Changing a nanobody's interface with ferrous iron transport protein A

A lone arginine stands out among the leucines and acidic loops of this site on bacterial ferrous iron transport protein A. The binder facing it is a 118-residue nanobody (VHH).

Target sequence: MSGFVRHRPHRDEEGETNLAALAPGVAARVLHLYGGRELVTRLAALGFTPGTEVRVEQNFGRGPLIVNLRGTRLALGRRESGRVHVLPLE

Starting binder: QVQLQESGGGLVQPGGSLRLSCIASGRTFSILAVGWFRQVPGKERTFVSGILMDDGRTYYVNSVKGRFTISRDRAKNTVYLQMNSLKPEDTAVYYCAATLYGDFRRYWGQGTQVTVSS

Predicted starting complex, target first:
């Protein structure tokens, strides 16, 4: 049954991944940005810098993600979310 | 702003062990995370293991869990990867990488070859 997680087995410590791959509710630490200079500059200007904590609030597998970045909620396109590499904290 | 140097690679038989070292110099107090990656010819580098330097949280891909252990020695600015129960599939060039707070570049070492063969 989806949505029931009694025991926290493993999983959030598998390693570096991207925001688009994270389930809702997962917090992570921004580690690296992939992309051309313009995209990286835009993501950095939004606050996705190495060391920043981000939480995925919505991710339906299609369309944009809603993330919480330092207490600010923002919509981030799926392509851009795939360029924000993170280490999961939870 | 950070230089990394790997060591400890070599030729080992299946079931053997190696310990890789990644020594950092430069602005080491700014290091957020250190990771180990590996690359076989013709393929992209893939994540193996990582450590967050502030709280020591560790990460492993499933294929190495229980066999590899990442650790740090803050006094020596060194991160280790203990590799036990090595398999031929572990044969690759191993790279350490560092990410610094607020720095958009990822810093890489030169790589160290690990070869596991009979």
């Amino acid at each position: 049954m989806s949505g029931f997680v009694r025991h926290r087995p493993h999983r959030d410590e598998e390693g570096e991944t991207n925001l688009a791959a994270l389930a809702p509710g997962v917090a992570a630490r921004v580690l690296h940005l992939y992309g051309g200079r313009e995209l990286v500059t835009r993501l950095a200007a939004l606050g996705f810098t190495p060391g920043t904590e981000v939480r995925v609030e919505q991710n339906f597998g299609r369309g944009p993600l809603i993330v919480n970045l330092r207490g600010t909620r923002l919509a981030l396109g799926r392509r851009e979310s795939g360029r924000v590499h993170v280490l999961p904290l939870e | 702003q950070v230089q990394l140097q790997e060591s400890g690679g070599g030729l080992v038989q299946p079931g053997g062990s190696l310990r890789l070292s990644c020594i950092a110099s430069g602005r080491t107090f700014s290091i957020l995370a250190v990771g180990w990656f590996r690359q076989v010819p013709g393929k992209e580098r893939t994540f193996v293991s990582g450590i967050l330097m502030d709280d020591g949280r560790t990460y492993y891909v499933n294929s190495v869990k229980g066999r590899f252990t990442i650790s740090r020695d803050r006094a020596k600015n060194t991160v280790y990867l203990q590799m036990n129960s090595l398999k031929p599939e572990d044969t690759a060039v191993y790279y350490c990488a560092a990410t610094l707070y607020g720095d958009f570049r990822r810093y890489w070492g030169q790589g160290t070859q690990v070869t596991v063969s009979s």

Every structure and effect on binding here is a computational call from a structure prediction model, and none is measured. Numbering runs sequentially along each chain and follows no antibody scheme.

The target's arginine, Arg29, lies on a strand, as do Leu31, His32, Leu87 and Pro88. The site also takes in an acidic loop from Asp12 to Glu16, a loop at Pro50 and a helix carrying Ala44. All changes are in the binder, each made on the best design so far, which is initially the starting one.

1. The change p.Asp54Tyr replaces a CDR2 aspartate that forms a salt bridge with target Arg29. Scoring suggests much poorer predicted binding. The variant cannot be placed confidently on the target, plausibly because a bulky, neutral ring offers the arginine no countercharge.

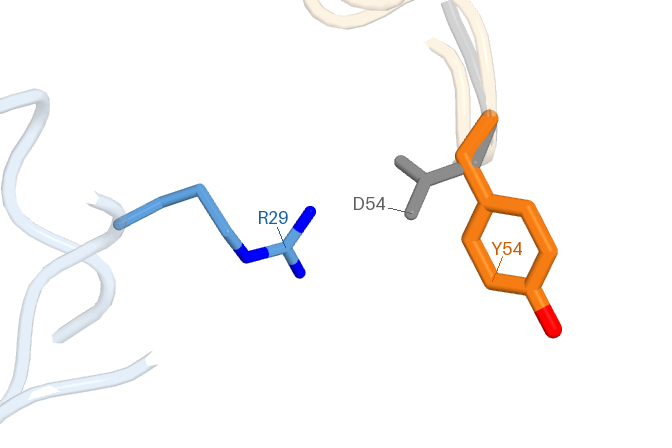
Close-up of p.Asp54Tyr laid onto the earlier pose, with the old side chain gray, the new one orange and target Arg29 blue. These views use one predicted model apiece and draw its polar contacts as dashes; the text follows the consensus of the predictions, so the two can differ.

2. In CDR3, p.Gly102Ser comes with p.Phe104Pro. Gly102 shares a backbone-to-backbone hydrogen bond with target Pro50, while Phe104 rests against target Leu33, Ala44, Thr49 and Pro50. Scoring places the pair far below the best design so far. No reliable pose emerges. Either losing glycine's flexibility or adding proline's rigidity could distort the loop.

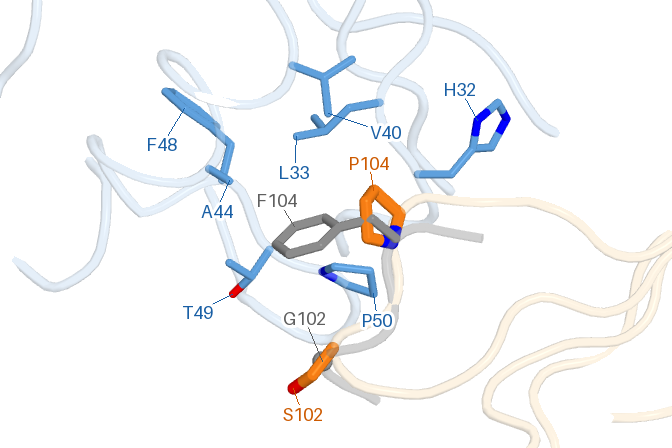
The changes p.Gly102Ser and p.Phe104Pro, with target Leu33, Ala44 and Pro50.

3. This design combines p.Leu32Lys in CDR1 with p.Arg57Lys in CDR2. Leu32 touches target Leu31, Pro50 and Gly51, and Arg57 lies against target Leu89 and hydrogen-bonds to its backbone. The variant is predicted to bind much less strongly. Its placement is uncertain. Charge on a nonpolar patch may be costly at 32, or lysine may fail to reproduce arginine's hydrogen bond at 57.

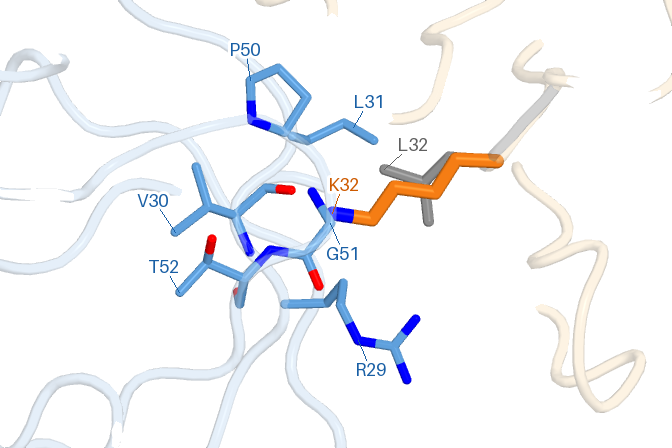
The change p.Leu32Lys laid onto the earlier pose, near target Leu31, Pro50 and Gly51.

4. With p.Tyr59Gln, the position is a CDR2 tyrosine that contacts target Gly15, Leu87 and Pro88 and hydrogen-bonds to the Pro88 backbone. The change seems to strongly disfavor the modelled complex. There is no dependable pose to inspect. Glutamine can form hydrogen bonds, but probably lacks tyrosine's reach and shape.

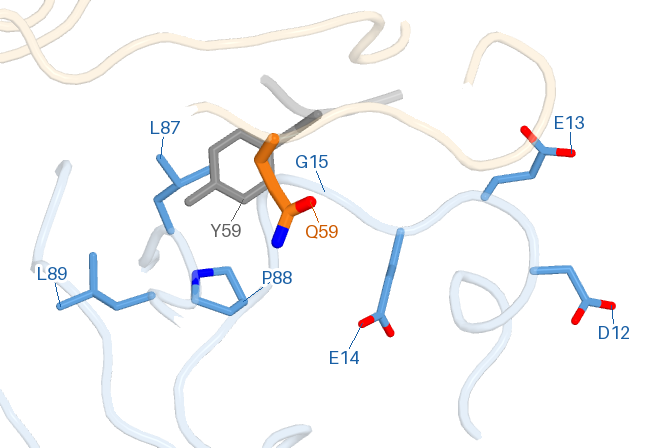
The change p.Tyr59Gln beside target Gly15, Leu87 and Pro88.

5. Here p.Tyr59Ala alters the same tyrosine, and p.Arg106Ile replaces a CDR3 arginine that pairs with target Glu16 and leans on target His32. Should the binder carry both, its affinity is expected to fall sharply. The complex is poorly defined. Neither new side chain can make its predecessor's polar interaction, so either could be responsible.

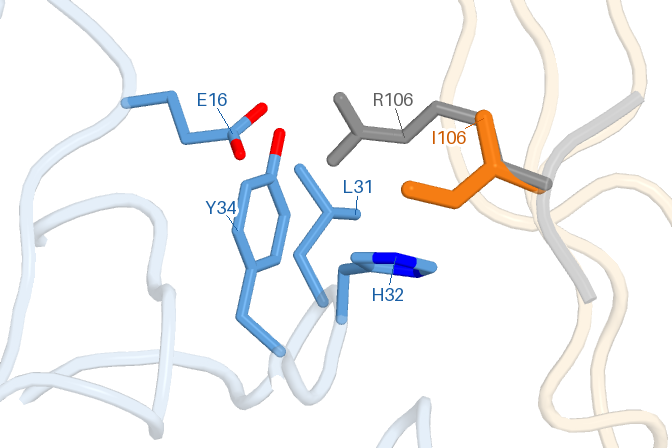
The change p.Arg106Ile laid onto the earlier pose, with target Glu16 and His32.

6. The CDR2 changes p.Thr58His and p.Tyr59Ser come together. Thr58 only grazes target Glu13, while Tyr59 spans target Gly15, Leu87 and Pro88. Scoring suggests poorer predicted binding. Without a settled pose, losing the tyrosine is a reasonable suspect, though the contacts do not explain why this costs less than glutamine does.

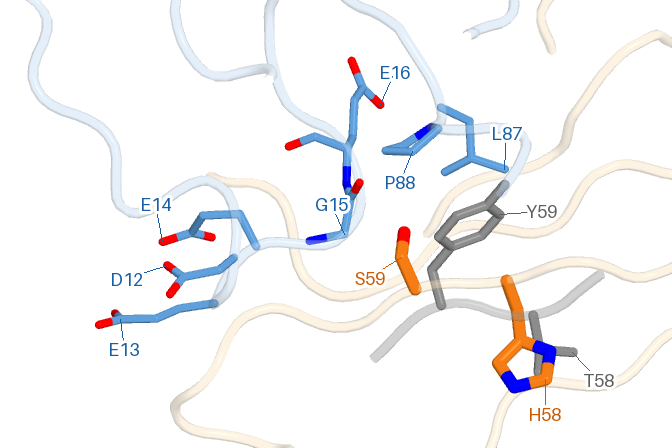
The changes p.Thr58His and p.Tyr59Ser near target Glu13, Leu87 and Pro88.

7. The change p.Leu32Phe puts an aromatic ring where leucine meets target Leu31, Pro50 and Gly51. Scoring places it below the best design so far. The model finds no convincing arrangement. Since phenylalanine is also hydrophobic, size or shape is the likelier problem.

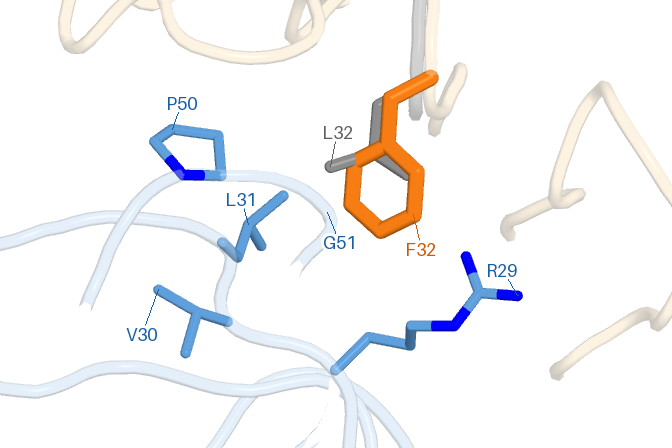
The change p.Leu32Phe with target Leu31, Pro50 and Gly51.

8. In p.Tyr59Phe, the ring lying against target Gly15, Leu87 and Pro88 stays, without its hydroxyl. The variant is predicted to bind less strongly. Its pose is unreliable, but the comparison suggests that the hydroxyl matters, probably through the hydrogen bond to the target's Pro88 backbone.

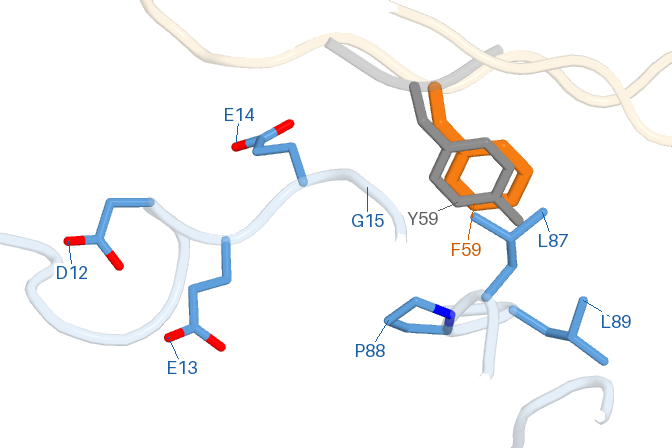
The change p.Tyr59Phe with target Gly15, Leu87 and Pro88.

9. Back in CDR3, p.Gly102Val replaces the glycine bonded to target Pro50, and p.Arg105Asn replaces an arginine that just brushes target His32. Relative to the best design so far, the pair seems to disfavor complex formation in the model. Val102 makes no lasting contact, Asn105 still brushes His32, and binder Phe104 now reaches target Val40. A branched residue at 102 may shift the backbone out of its hydrogen bond, although the two changes are not separated.

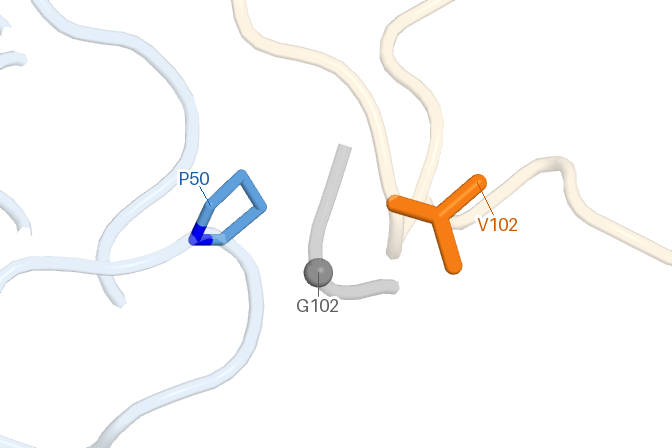
The change p.Gly102Val beside target Pro50.

10. In CDR1, p.Leu32Ile accompanies p.Ala33Val. Leu32 sits on target Leu31, Pro50 and Gly51, and Ala33 lightly meets target Leu31 and Leu87. Should the binder carry both, its predicted affinity drops steeply. No trustworthy pose results. Adjacent beta-branched residues may fit poorly here, but neither can be blamed alone.

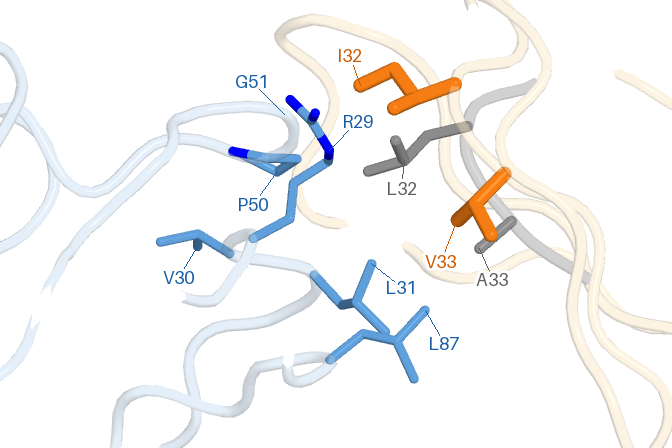
The changes p.Leu32Ile and p.Ala33Val with target Leu31, Pro50 and Leu87.

11. This design carries p.Thr99Ile and p.Gly102Trp in CDR3, where Thr99 touches target Leu31 and Gly102 bonds to target Pro50. Scoring suggests far poorer predicted binding. The binder's position is unresolved. Tryptophan may be too much for a loop shaped around glycine, and isoleucine could add crowding.

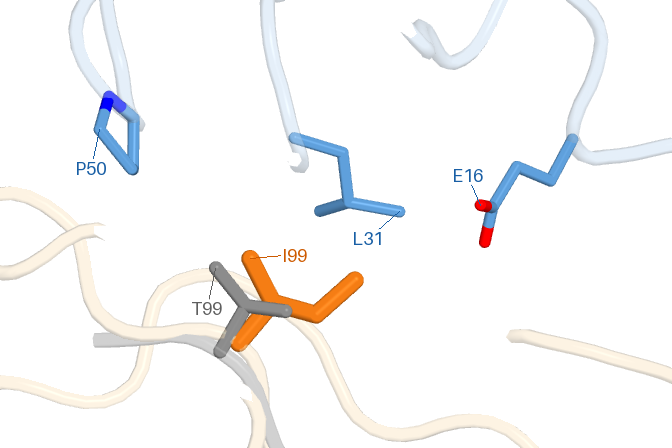
The change p.Thr99Ile laid onto the earlier pose, with target Glu16, Leu31 and Pro50.

12. The change p.Arg57Val swaps the arginine that lies along target Leu89 and bonds to its backbone. Scoring places it below the best design so far. New contacts cannot be assigned with confidence, but valine's short side chain has no hydrogen-bond donor, which likely matters here.

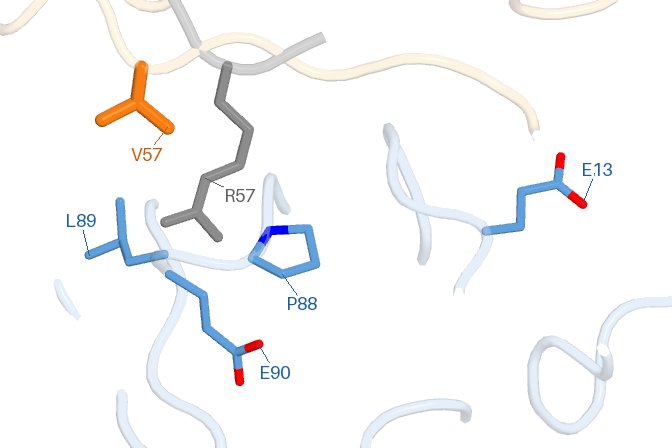
The change p.Arg57Val near target Pro88, Leu89 and Glu90.

13. With p.Leu32Val, the side chain facing target Leu31, Pro50 and Gly51 becomes one carbon smaller. The variant is predicted to bind much more strongly and becomes the best design so far. Val32 sits against target Arg29 and Gly51, while binder Ala33 gains packing with target Leu31 and binder Leu52 with target Arg29. The smaller hydrophobe seems to let its neighbors settle closer, consistent with the setback from phenylalanine.

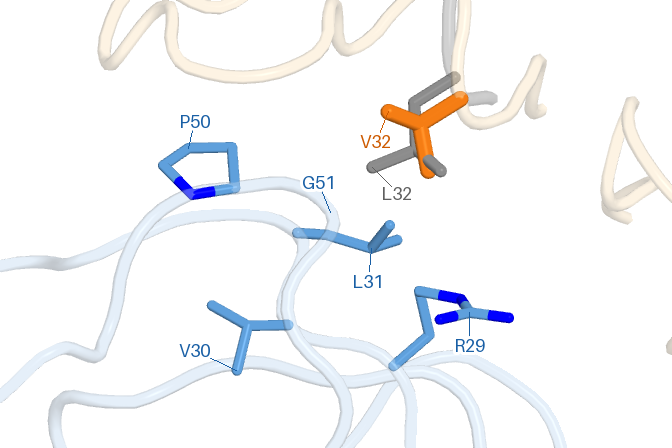
The change p.Leu32Val with target Arg29, Leu31 and Gly51.

14. On the Val32 background, p.Gly102Thr joins p.Arg106Lys. The glycine bonds to target Pro50, and the arginine engages target Glu16 and His32. The pair seems to strongly disfavor the modelled complex. No clear pose is found. Threonine may constrain the loop, or lysine may miss arginine's geometry despite keeping its charge.

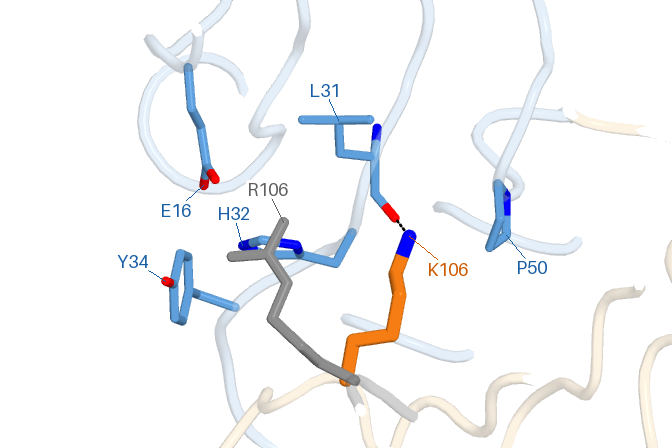
The change p.Arg106Lys near target Glu16 and His32.

15. The change p.Leu52Phe concerns a CDR2 leucine now touching target Arg29 and Leu87. Should the binder carry it, its affinity is expected to fall a long way. The pose is in doubt, and a reasonable guess is that the ring overfills a space suited to leucine.

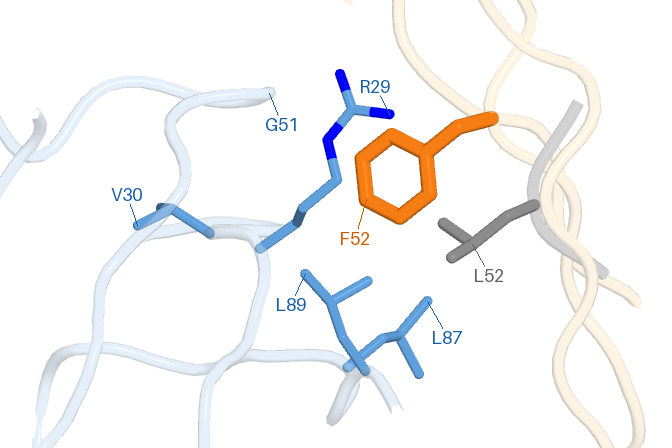
The change p.Leu52Phe with target Arg29 and Leu87.

16. In p.Arg57His, an imidazole takes the place of the side chain that contacts target Leu89 and its backbone. Scoring suggests much poorer predicted binding. His57 keeps no consistent contact with the target. Like valine, it is probably too short, even though it can form hydrogen bonds.

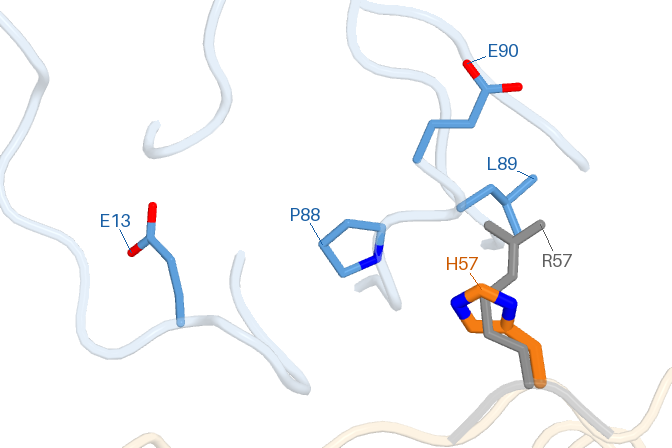
The change p.Arg57His near target Leu89 and Glu90.

17. The CDR3 changes here are p.Phe104Leu and p.Arg105Glu. Phe104 has a backbone hydrogen bond to target His32 and touches target Leu33, Ala44, Thr49 and Pro50, while Arg105 now has no stable contact. Scoring places the pair above the best design so far, and both are carried forward. Leu104 retains the hydrogen bond and the Ala44 contact, Glu105 skims His32, and binder Thr99 gains contact with target Pro50. The loop may seat better despite less packing at 104, but the credit cannot be divided.

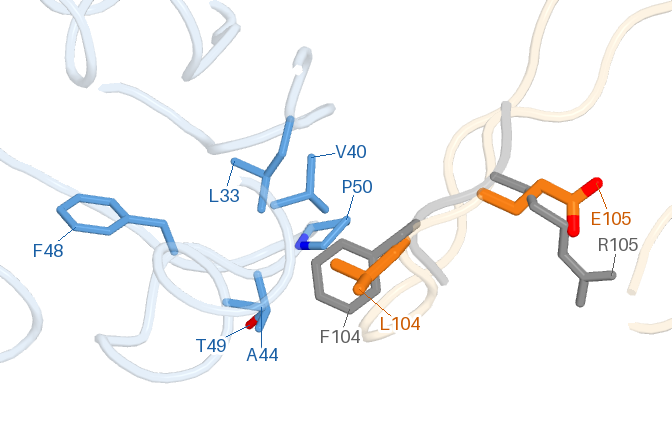
The changes p.Phe104Leu and p.Arg105Glu with target Leu33, Ala44 and Pro50.

18. This design pairs p.Asp55Thr in CDR2 with p.Thr99Ser in CDR3. Asp55 has no persistent contact, whereas Thr99 touches target Leu31 and Pro50 and hydrogen-bonds to the Leu31 backbone. The variant is predicted to bind more strongly, and both changes are kept. Ser99 preserves the bond and packing with Leu31 but gives up Pro50, and Thr55 likewise makes no persistent contact. These contacts do not explain the gain or show which change supplies it.

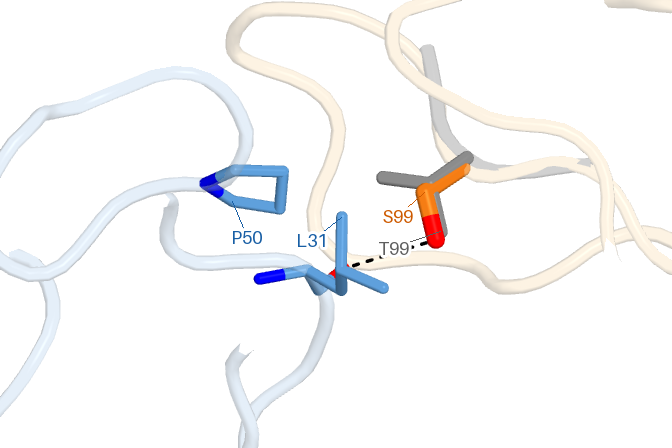
The change p.Thr99Ser with target Leu31 and Pro50.

Design 18 is the best overall, carrying p.Leu32Val, p.Asp55Thr, p.Thr99Ser, p.Phe104Leu and p.Arg105Glu. It ranks far above the start, and its interface is predicted with confidence.

Final binder: QVQLQESGGGLVQPGGSLRLSCIASGRTFSIVAVGWFRQVPGKERTFVSGILMDTGRTYYVNSVKGRFTISRDRAKNTVYLQMNSLKPEDTAVYYCAASLYGDLERYWGQGTQVTVSS

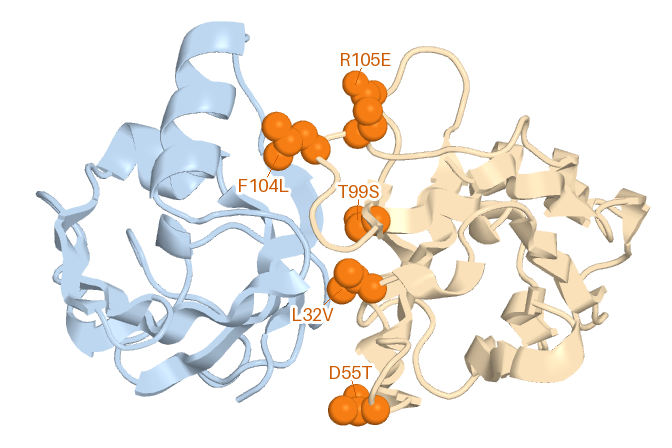
The whole final complex, with the target pale blue, the binder pale orange and side chains that differ from the start as orange spheres.

For this target, the predictions favor compact binder side chains against the strands: valine at 32, the clearest single gain, and leucine at 52. They also favor keeping Asp54 opposite target Arg29, and the long hydrogen-bond donors Arg57 and Tyr59 along the target backbone at Leu89 and Pro88. In the final model, Arg57 also forms a salt bridge with target Glu90, and the binder's untested framework residues Phe47, Asn62 and Lys65 meet the acidic loop.

In CDR3, where all the evidence comes from paired changes, the favored pattern is a small hydroxyl residue at 99 by target Leu31, glycine at 102 by target Pro50, leucine at 104 by target Ala44, and arginine at 106 for target Glu16. The predictions argue against phenylalanine at 32 or 52, shorter residues at 57, and replacing Asp54 or Tyr59. Every design that replaces Gly102 or Arg106 also ranks lower.